# Mutating a minibinder against a Halorubellus GNAT family N-acetyltransferase

The surface covered by the binder combined an acidic helix and loop with neighbouring strands that displayed aromatic side chains. It belonged to a GNAT family N-acetyltransferase from Halorubellus, and the binder was a 63-residue miniprotein.

Target sequence: MPGATFLEGDDVELCTIETEDAEFITEAINDPAVRVPLGVAEPRNRTHHEEWIEEEVAGGDDRFDLLVVADGEPLGVLGTPWLDERHGHAYLSAWLAADAHGQGYGADATSTFVDYLFDERRMESLRAHAYDMNEKSNALLSSVGFEHVGTVPKAAFVDGEQQAQHVYAVTKDQWRAQR

Starting binder: MLEEIKEILREMIKEDPARKEEFKEILRKNGEAIEVGSMTEEELIDFLAQLIKRKIIYYLKKQ

Predicted starting complex, target first:
Amino acid sequence: MPGATFLEGDDVELCTIETEDAEFITEAINDPAVRVPLGVAEPRNRTHHEEWIEEEVAGGDDRFDLLVVADGEPLGVLGTPWLDERHGHAYLSAWLAADAHGQGYGADATSTFVDYLFDERRMESLRAHAYDMNEKSNALLSSVGFEHVGTVPKAAFVDGEQQAQHVYAVTKDQWRAQR
Amino acid sequence: MLEEIKEILREMIKEDPARKEEFKEILRKNGEAIEVGSMTEEELIDFLAQLIKRKIIYYLKKQ
């Protein structure tokens, strides 16, 4: 059972991540359709995810991670692995399980979370990244209103090749002007 | 504590610039699935310092 609902989107809920979610996260992220576009090349077991939940998700107030849920079923994870409250900056990270792709859940979850970050966490600008090969994430970020601001060449070795990484950003003013 | 950790990390990079790539790898391995290659040096230092701080606090609370 997903944790408590923290934010509500149109078709998704963003819920607290609980220790038992480590099973879902492990199964979903080790799927090549999920891990390869994320650049995750090492196996990560349930113990890894349980420790991540205990140490990082539960451990402080300088990051926020939530479970993406629809109809009571976990679909993925999104959060701010790095957040700087003094300057109002954060990086977003998100992924959905393979069977949740292509249904608008990513856009719904991302927009809901960005609203929260600008409205309640006093962020001024947000960044997100996607490897060049990750067509769905690149399309998603553009479609929800992030601006493409640059490309880092040869950013990482992904799927057997050096991949460029696209950098996206959106300011609070840009976001609110689009809404 | 955060600022002291950041200063230590700055000095480590100053002494050995190759450590910047090592710090990026530490962050990648800690399960974030985030690409840190576009971070400035100060952002990288702050990110790693936050991670270290959270681990220290977690350890102390388990005592």
């Amino acid at each position: 059972m997903p944790g408590a609902t923290f934010l509500e989107g149109d078709d998704v809920e963003l819920c607290t991540i609980e220790t038992e979610d480590a099973e879902f996260i492990t199964e979903a992220i080790n799927d090549p359709a999920v891990r390869v576009p994320l650049g995750v090349a090492e196996p990560r077991n349930r113990t890894h995810h349980e420790e991540w939940i205990e140490e990082e998700v539960a451990g402080g107030d300088d990051r926020f991670d939530l479970l993406v849920v629809a109809d009571g079923e976990p679909l993925g994870v999104l959060g701010t692995p790095w957040l700087d409250e003094r300057h109002g900056h954060a990086y977003l990270s998100a992924w959905l399980a393979a069977d949740a792709h292509g249904q608008g859940y990513g856009a719904d979850a991302t927009s809901t979370f960005v609203d929260y970050l600008f409205d309640e966490r006093r962020m001024e600008s947000l960044r997100a990244h996607a490897y060049d090969m990750n067509e769905k994430s690149n399309a998603l970020l553009s479609s929800v209103g992030f601006e493409h601001v640059g490309t880092v060449p040869k950013a990482a070795f992904v799927d057997g090749e050096q991949q460029a990484q696209h950098v996206y950003a959106v300011t609070k003013d840009q976001w609110r002007a689009q809404r | 504590m955060l600022e002291e950790i950041k200063e230590i990390l700055r000095e480590m990079i100053k002494e050995d610039p190759a450590r910047k790539e090592e710090f990026k790898e530490i962050l990648r391995k800690n399960g974030e699935a985030i690409e840190v290659g576009s971070m400035t040096e100060e952002e990288l230092i702050d990110f790693l310092a936050q991670l270290i701080k959270r681990k220290i606090i977690y350890y102390l609370k388990k005592q």

The target's acidic patch comprised E54, E55, E56 and D62, with R63 alongside. Its P81, W82, Y91, H129 and Y131 offered rings to pack against. The starting binder met these mainly through helices 3 and 4.

Every structure and every effect on binding described here was predicted computationally, and none was measured. Each mutant was compared with the parent, the best design up to that point. Mutations always refer to the binder.

## 1. S38A

S38A ranked about the same as the parent and was not kept. The serine had only grazed the target's strands. Alanine packed on target V152 and made a backbone hydrogen bond to target Q165, while binder E32 lost its salt bridge to target R63. These small gains and losses may have cancelled.

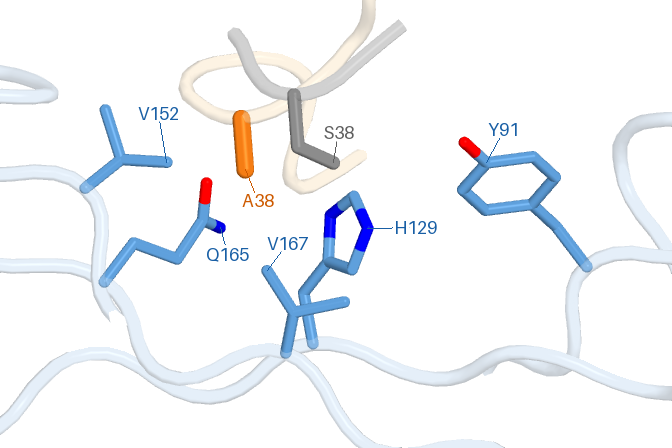
S38A near target Y91, H129, V152 and Q165, with the old side chain gray, the new one orange and target residues blue. Here and below, any dashes link polar atoms that lie close in one sampled model; the text goes by what most predictions agree on, which may be fewer bonds.

## 2. Q50R + Y59K

Q50R + Y59K ranked better and became the parent. Q50 had hydrogen-bonded to the backbone of target L83. Arginine preserved that bond, packed on target W82 and D62, and reached D62 with both a salt bridge and a hydrogen bond to its backbone. Position 59 had no stable target contact before or after. A long, positive side chain beside the acidic loop was the likelier cause, although neither mutation was tested alone.

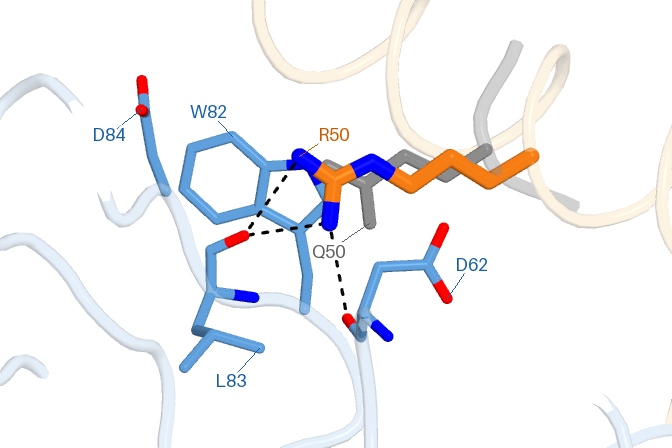
Q50R with target D62, W82, L83 and D84.

## 3. G37N + E42D

G37N + E42D left the ranking essentially unchanged, and the parent stayed. Glycine had hardly reached target Q165, whereas the asparagine amide hydrogen-bonded to target Y131 and Q165 and packed on A155 and Q165. Position 42 remained out of contact. Binder I34 and A33 lost their packing on target P81 and L38, respectively, which perhaps offset the new bonds.

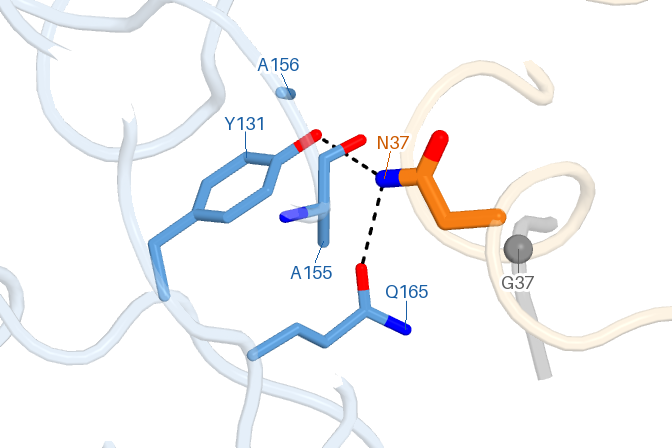
G37N beside target Y131, A155, A156 and Q165.

## 4. G31W + E32D

G31W + E32D ranked worse and was dropped. In this parent, G31 and E32 both made only marginal contact. The tryptophan packed on target E56, R63 and P81, and the aspartate formed a salt bridge with target R44, but binder R50 lost its salt bridge to target D62. That loss, or the cost of replacing a flexible loop glycine with a bulky ring, may have outweighed the additions.

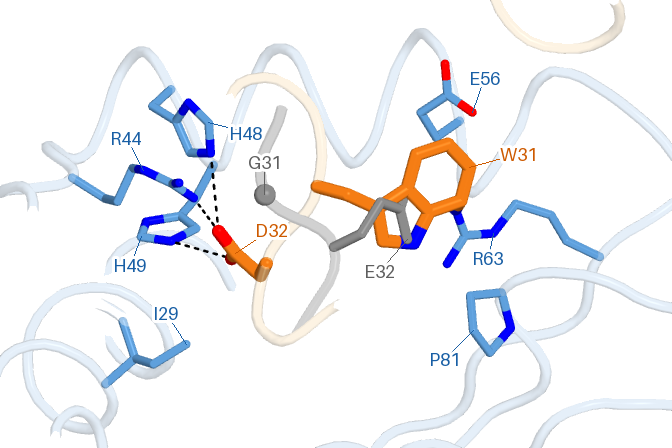
G31W and E32D with target R44, E56, R63 and P81.

## 5. E32Y + G37N + L51F

E32Y + G37N + L51F ranked better, and all three mutations were carried forward. Where E32 had brushed target W52, tyrosine hydrogen-bonded to target E56 and R63 and packed on P81, a setting suited to a ring with a polar tip. F51 packed on target E56, which leucine had scarcely reached. N37 hydrogen-bonded to target Q165 and the backbone of A155.

The binder also shifted, bringing its I34 off target P81 and onto H129, A130 and Y131. Because G37N had brought no gain in mutant 3, the aromatic residues were plausible contributors, but their effects could not be separated.

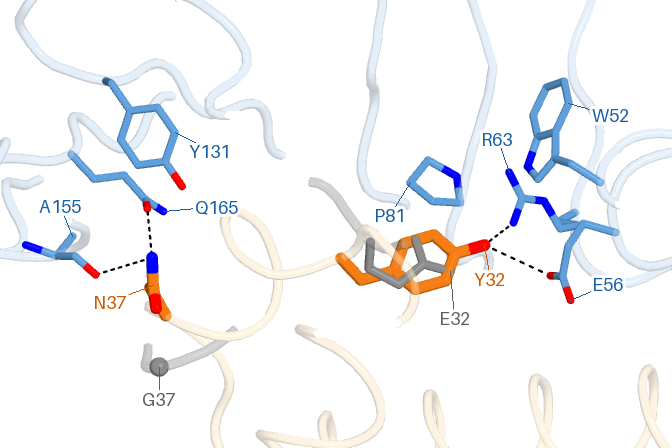
E32Y and G37N with target E56, R63, P81, A155 and Q165, the old binder laid onto the new pose.

## 6. I34T + R54F

I34T + R54F ranked far worse and was discarded, with no reliable binding arrangement predicted. In the parent, I34 lay against target H129, A130, Y131 and Q165, and R54 formed salt bridges with target E56 and D62. Threonine offered less packing surface and phenylalanine had no charge, so either could have undermined the interface.

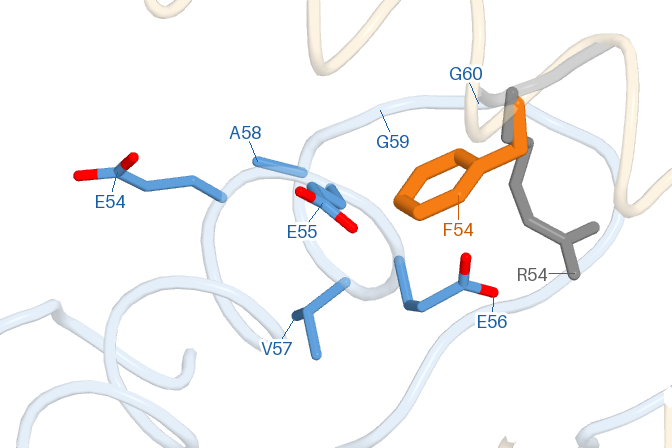
R54F near target E54, E55, E56 and G59, the mutant laid onto the parent's pose.

## 7. I34W + R54V

I34W + R54V also ranked far worse, and the parent was retained. Again the binder could not be placed with confidence. Tryptophan may have crowded the target strands where isoleucine had fitted, and valine could not replace the salt bridges of R54. Both this mutant and the previous one removed that arginine, which suggested a shared cause without clearing position 34.

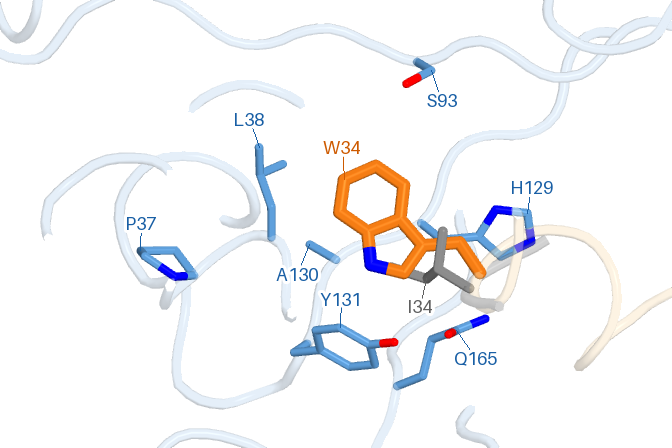
I34W among target L38, S93, H129, Y131 and Q165.

## 8. I34Q + T40P

I34Q + T40P ranked better and replaced the parent. Glutamine kept the packing on target Y131 and the backbone hydrogen bond to Q165, but gave up isoleucine's other packing. P40 lightly touched target Y91 and R127, where threonine had made no lasting contact. Binder R50 gained packing on target W82 and a hydrogen bond to the D62 backbone, while binder N37 lost its hydrogen bonds.

The contacts did not clearly explain the gain, though proline may have stiffened the loop between helices 3 and 4. Isoleucine at 34 was evidently replaceable, which pointed further toward R54 in the two preceding mutants.

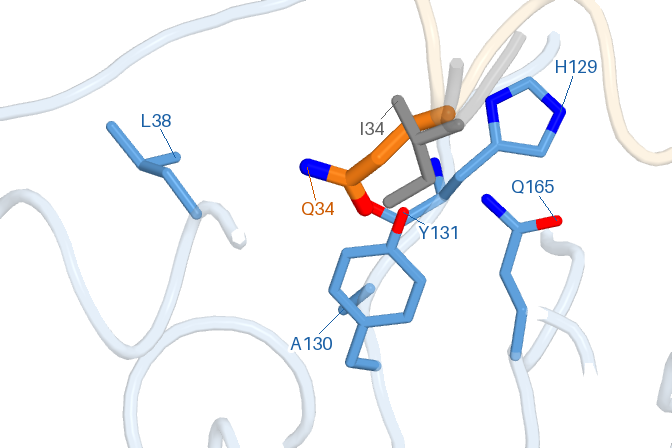
I34Q with target L38, H129, A130, Y131 and Q165.

## 9. E42D

E42D ranked level with the parent and was not adopted. Neither side chain had a steady contact with the target, so shortening it while keeping its charge presumably mattered little.

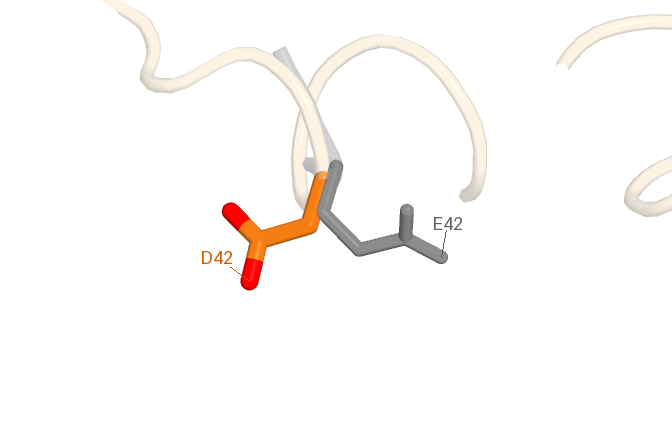
E42D, with no target residue close enough to be drawn.

## 10. E22V + K24R + I52L

E22V + K24R + I52L made no appreciable difference to the ranking, and the parent stood. All three positions were out of contact with the target before and after. Elsewhere, binder N37 regained a hydrogen bond to target Q165, while binder S38 and R50 lost theirs to target H129 and the D62 backbone.

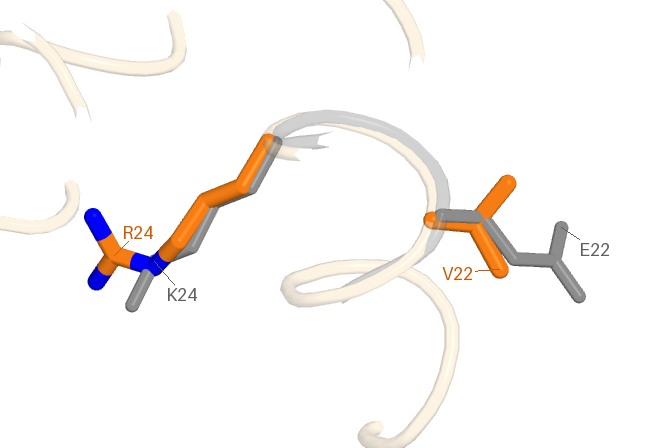
E22V and K24R, with no target residue near enough to show.

## 11. R54H

R54H ranked far worse and was rejected. Arginine had packed along target E56, G59 and R63 and formed salt bridges with E56 and D62. Histidine, shorter and mostly uncharged, managed only a hydrogen bond to D62 and packing on R63. A new salt bridge from binder K53 to target D62 did not compensate.

This single mutation isolated position 54. Together with the phenylalanine and valine mutants, it suggested that the site needed reach and positive charge, even with the target's own positive R63 close by.

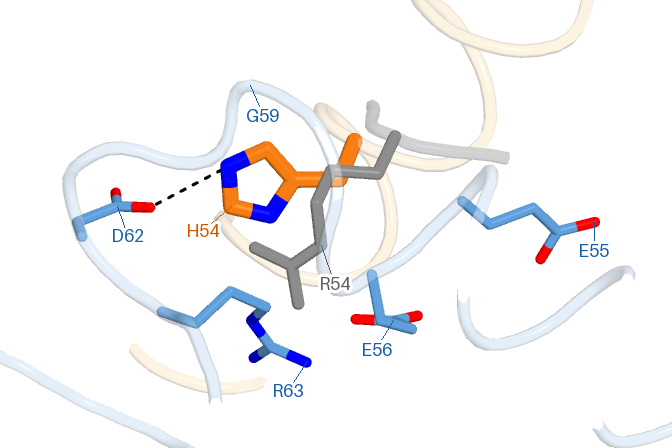
R54H with target E55, E56, G59, D62 and R63.

## 12. S38E + F47K

S38E + F47K ranked far worse, yielded no dependable model of the complex, and was set aside. S38 had hydrogen-bonded to target H129, and F47 had packed on target P81 and W82. Lysine replaced a ring with a charge on a nonpolar patch, while glutamate added bulk and charge where serine and alanine had both fitted. Either could have been responsible.

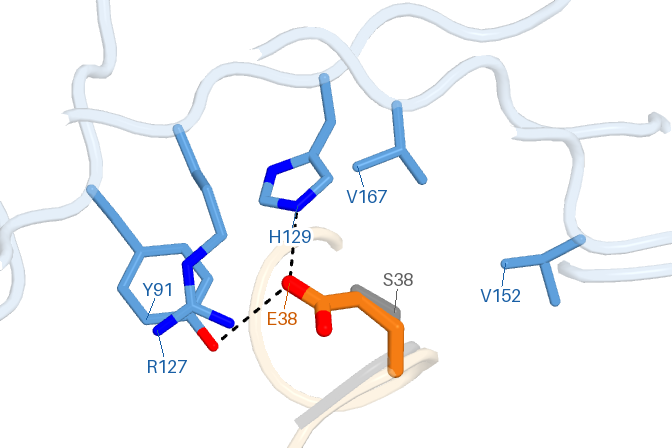
S38E near target Y91, R127, H129, V152 and V167.

## 13. R19N + E22V + K53R

R19N + E22V + K53R ranked about even with the parent and was not carried forward. Positions 19 and 22, on helix 2, stayed clear of the target. R53 formed a salt bridge with target D62 that lysine had not held in this parent, while binder R54 lost its packing on target E56.

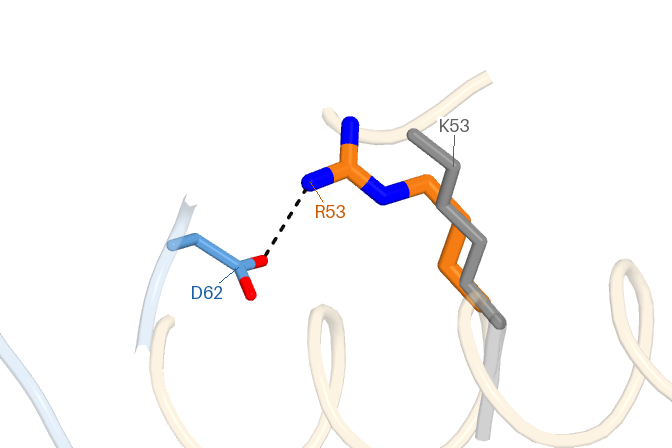
K53R beside target D62.

## 14. K53R

K53R alone likewise left the ranking where it was, and lysine stayed. The arginine again formed a salt bridge with target D62. That carboxylate was already within reach of binder R50 and R54, so another positive partner probably had little to add.

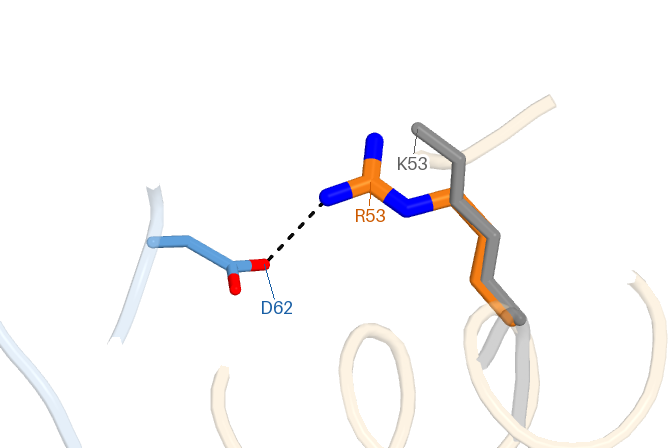
The single mutation K53R with target D62.

## 15. E35K + K55M

E35K + K55M ranked far worse and was abandoned, its position on the target left uncertain. E35 had packed on target P81 and Y91, and K55 had formed a salt bridge with target E55. The mutations reversed a charge against the target's strands and removed another at its acidic helix. Their separate costs remained unknown.

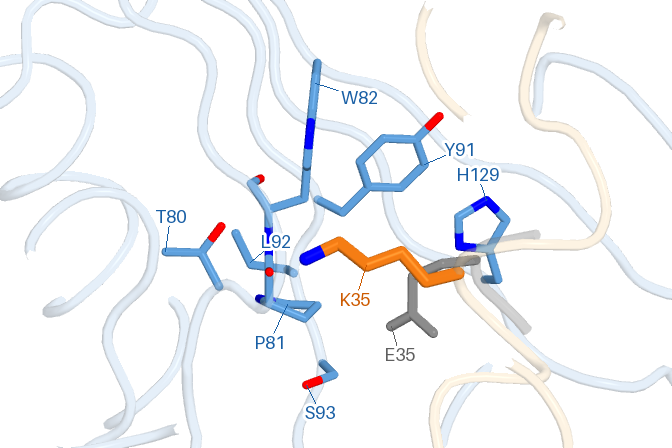
E35K near target P81, W82, Y91 and H129, the mutant laid onto the parent's pose.

## 16. V36A

V36A ranked better and became the parent. Neither valine nor alanine made a steady target contact, so the effect was apparently indirect. Binder Q34 gained packing on target H129 and Q165, and binder N37 traded packing on Q165 for a hydrogen bond. Alanine favors helices more than β-branched valine does, and may have helped helix 3 settle against the strands.

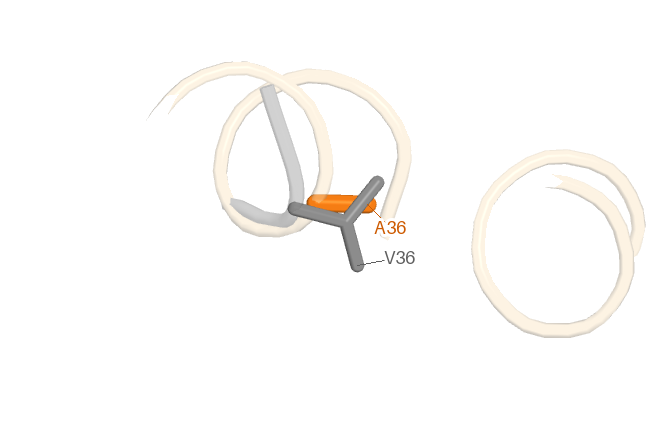
V36A, with no target residue within drawing range.

## 17. E35F + F47W

E35F + F47W ranked far worse and was not kept. F35 retained glutamate's packing on target P81 and Y91 and extended to S93 and H129. W47 kept target W82 and hydrogen-bonded to the P81 backbone, but lost phenylalanine's packing on P81 and Y91. Binder Y32 also lost its hydrogen bond to target E56. Two enlarged side chains sharing one patch may have displaced their neighbours, although neither was tested separately.

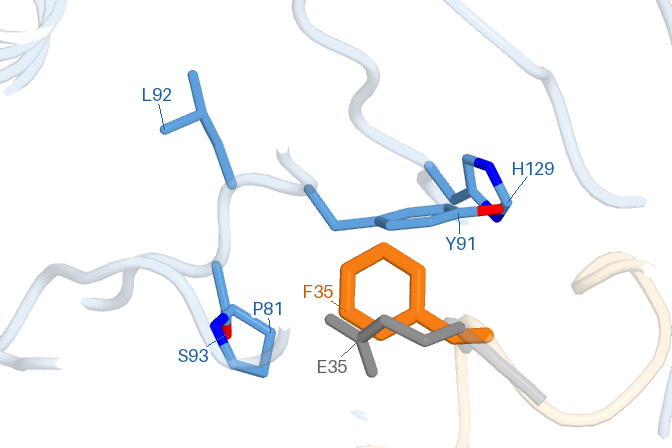
E35F with target P81, Y91, S93 and H129.

## What the predictions favored

The best design was mutant 16, which carried E32Y + I34Q + V36A + G37N + T40P + Q50R + L51F + Y59K. It ranked far better than the starting binder, and its interface was predicted with confidence.

Final binder: MLEEIKEILREMIKEDPARKEEFKEILRKNGYAQEANSMPEEELIDFLARFIKRKIIYKLKKQ

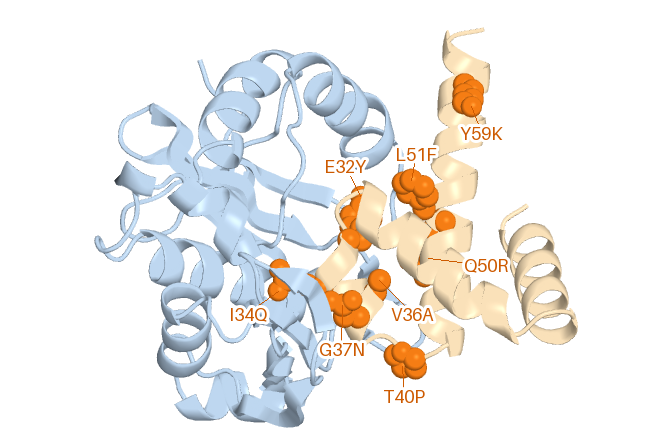
The final complex, with the target pale blue, the binder pale orange and side chains that differ from the start as orange spheres.

At the target's acidic patch, the predictions favored long, positive side chains. Binder R54, bridging target E56 and D62, had the clearest support. Binder R50 also engaged target D62, and binder K55 paired with target E55. Aromatic residues lined this patch, with binder Y32 hydrogen-bonding to target E56 and R63, F51 on target E56, and Y58 on target E54 and E55.

On the target's P81, W82 and Y91, the favored arrangement was phenylalanine at binder 47, supported by binder E35, M39 and E43. Near target H129, Y131 and Q165, it was the modestly sized polar side chains of binder Q34, N37 and S38. Alanine at binder 36 helped without touching the target, and proline at 40 was part of a better-ranked pair.

The predictions argued most firmly against replacing binder R54. They also disfavored lysine or larger rings at binder 35 and 47, glutamate at 38, loss of the charge at 55, and tryptophan at 31 with aspartate at 32, though these appeared only in double mutants. Extra contacts were not enough in themselves, and another positive partner for target D62 brought no predicted gain in binding.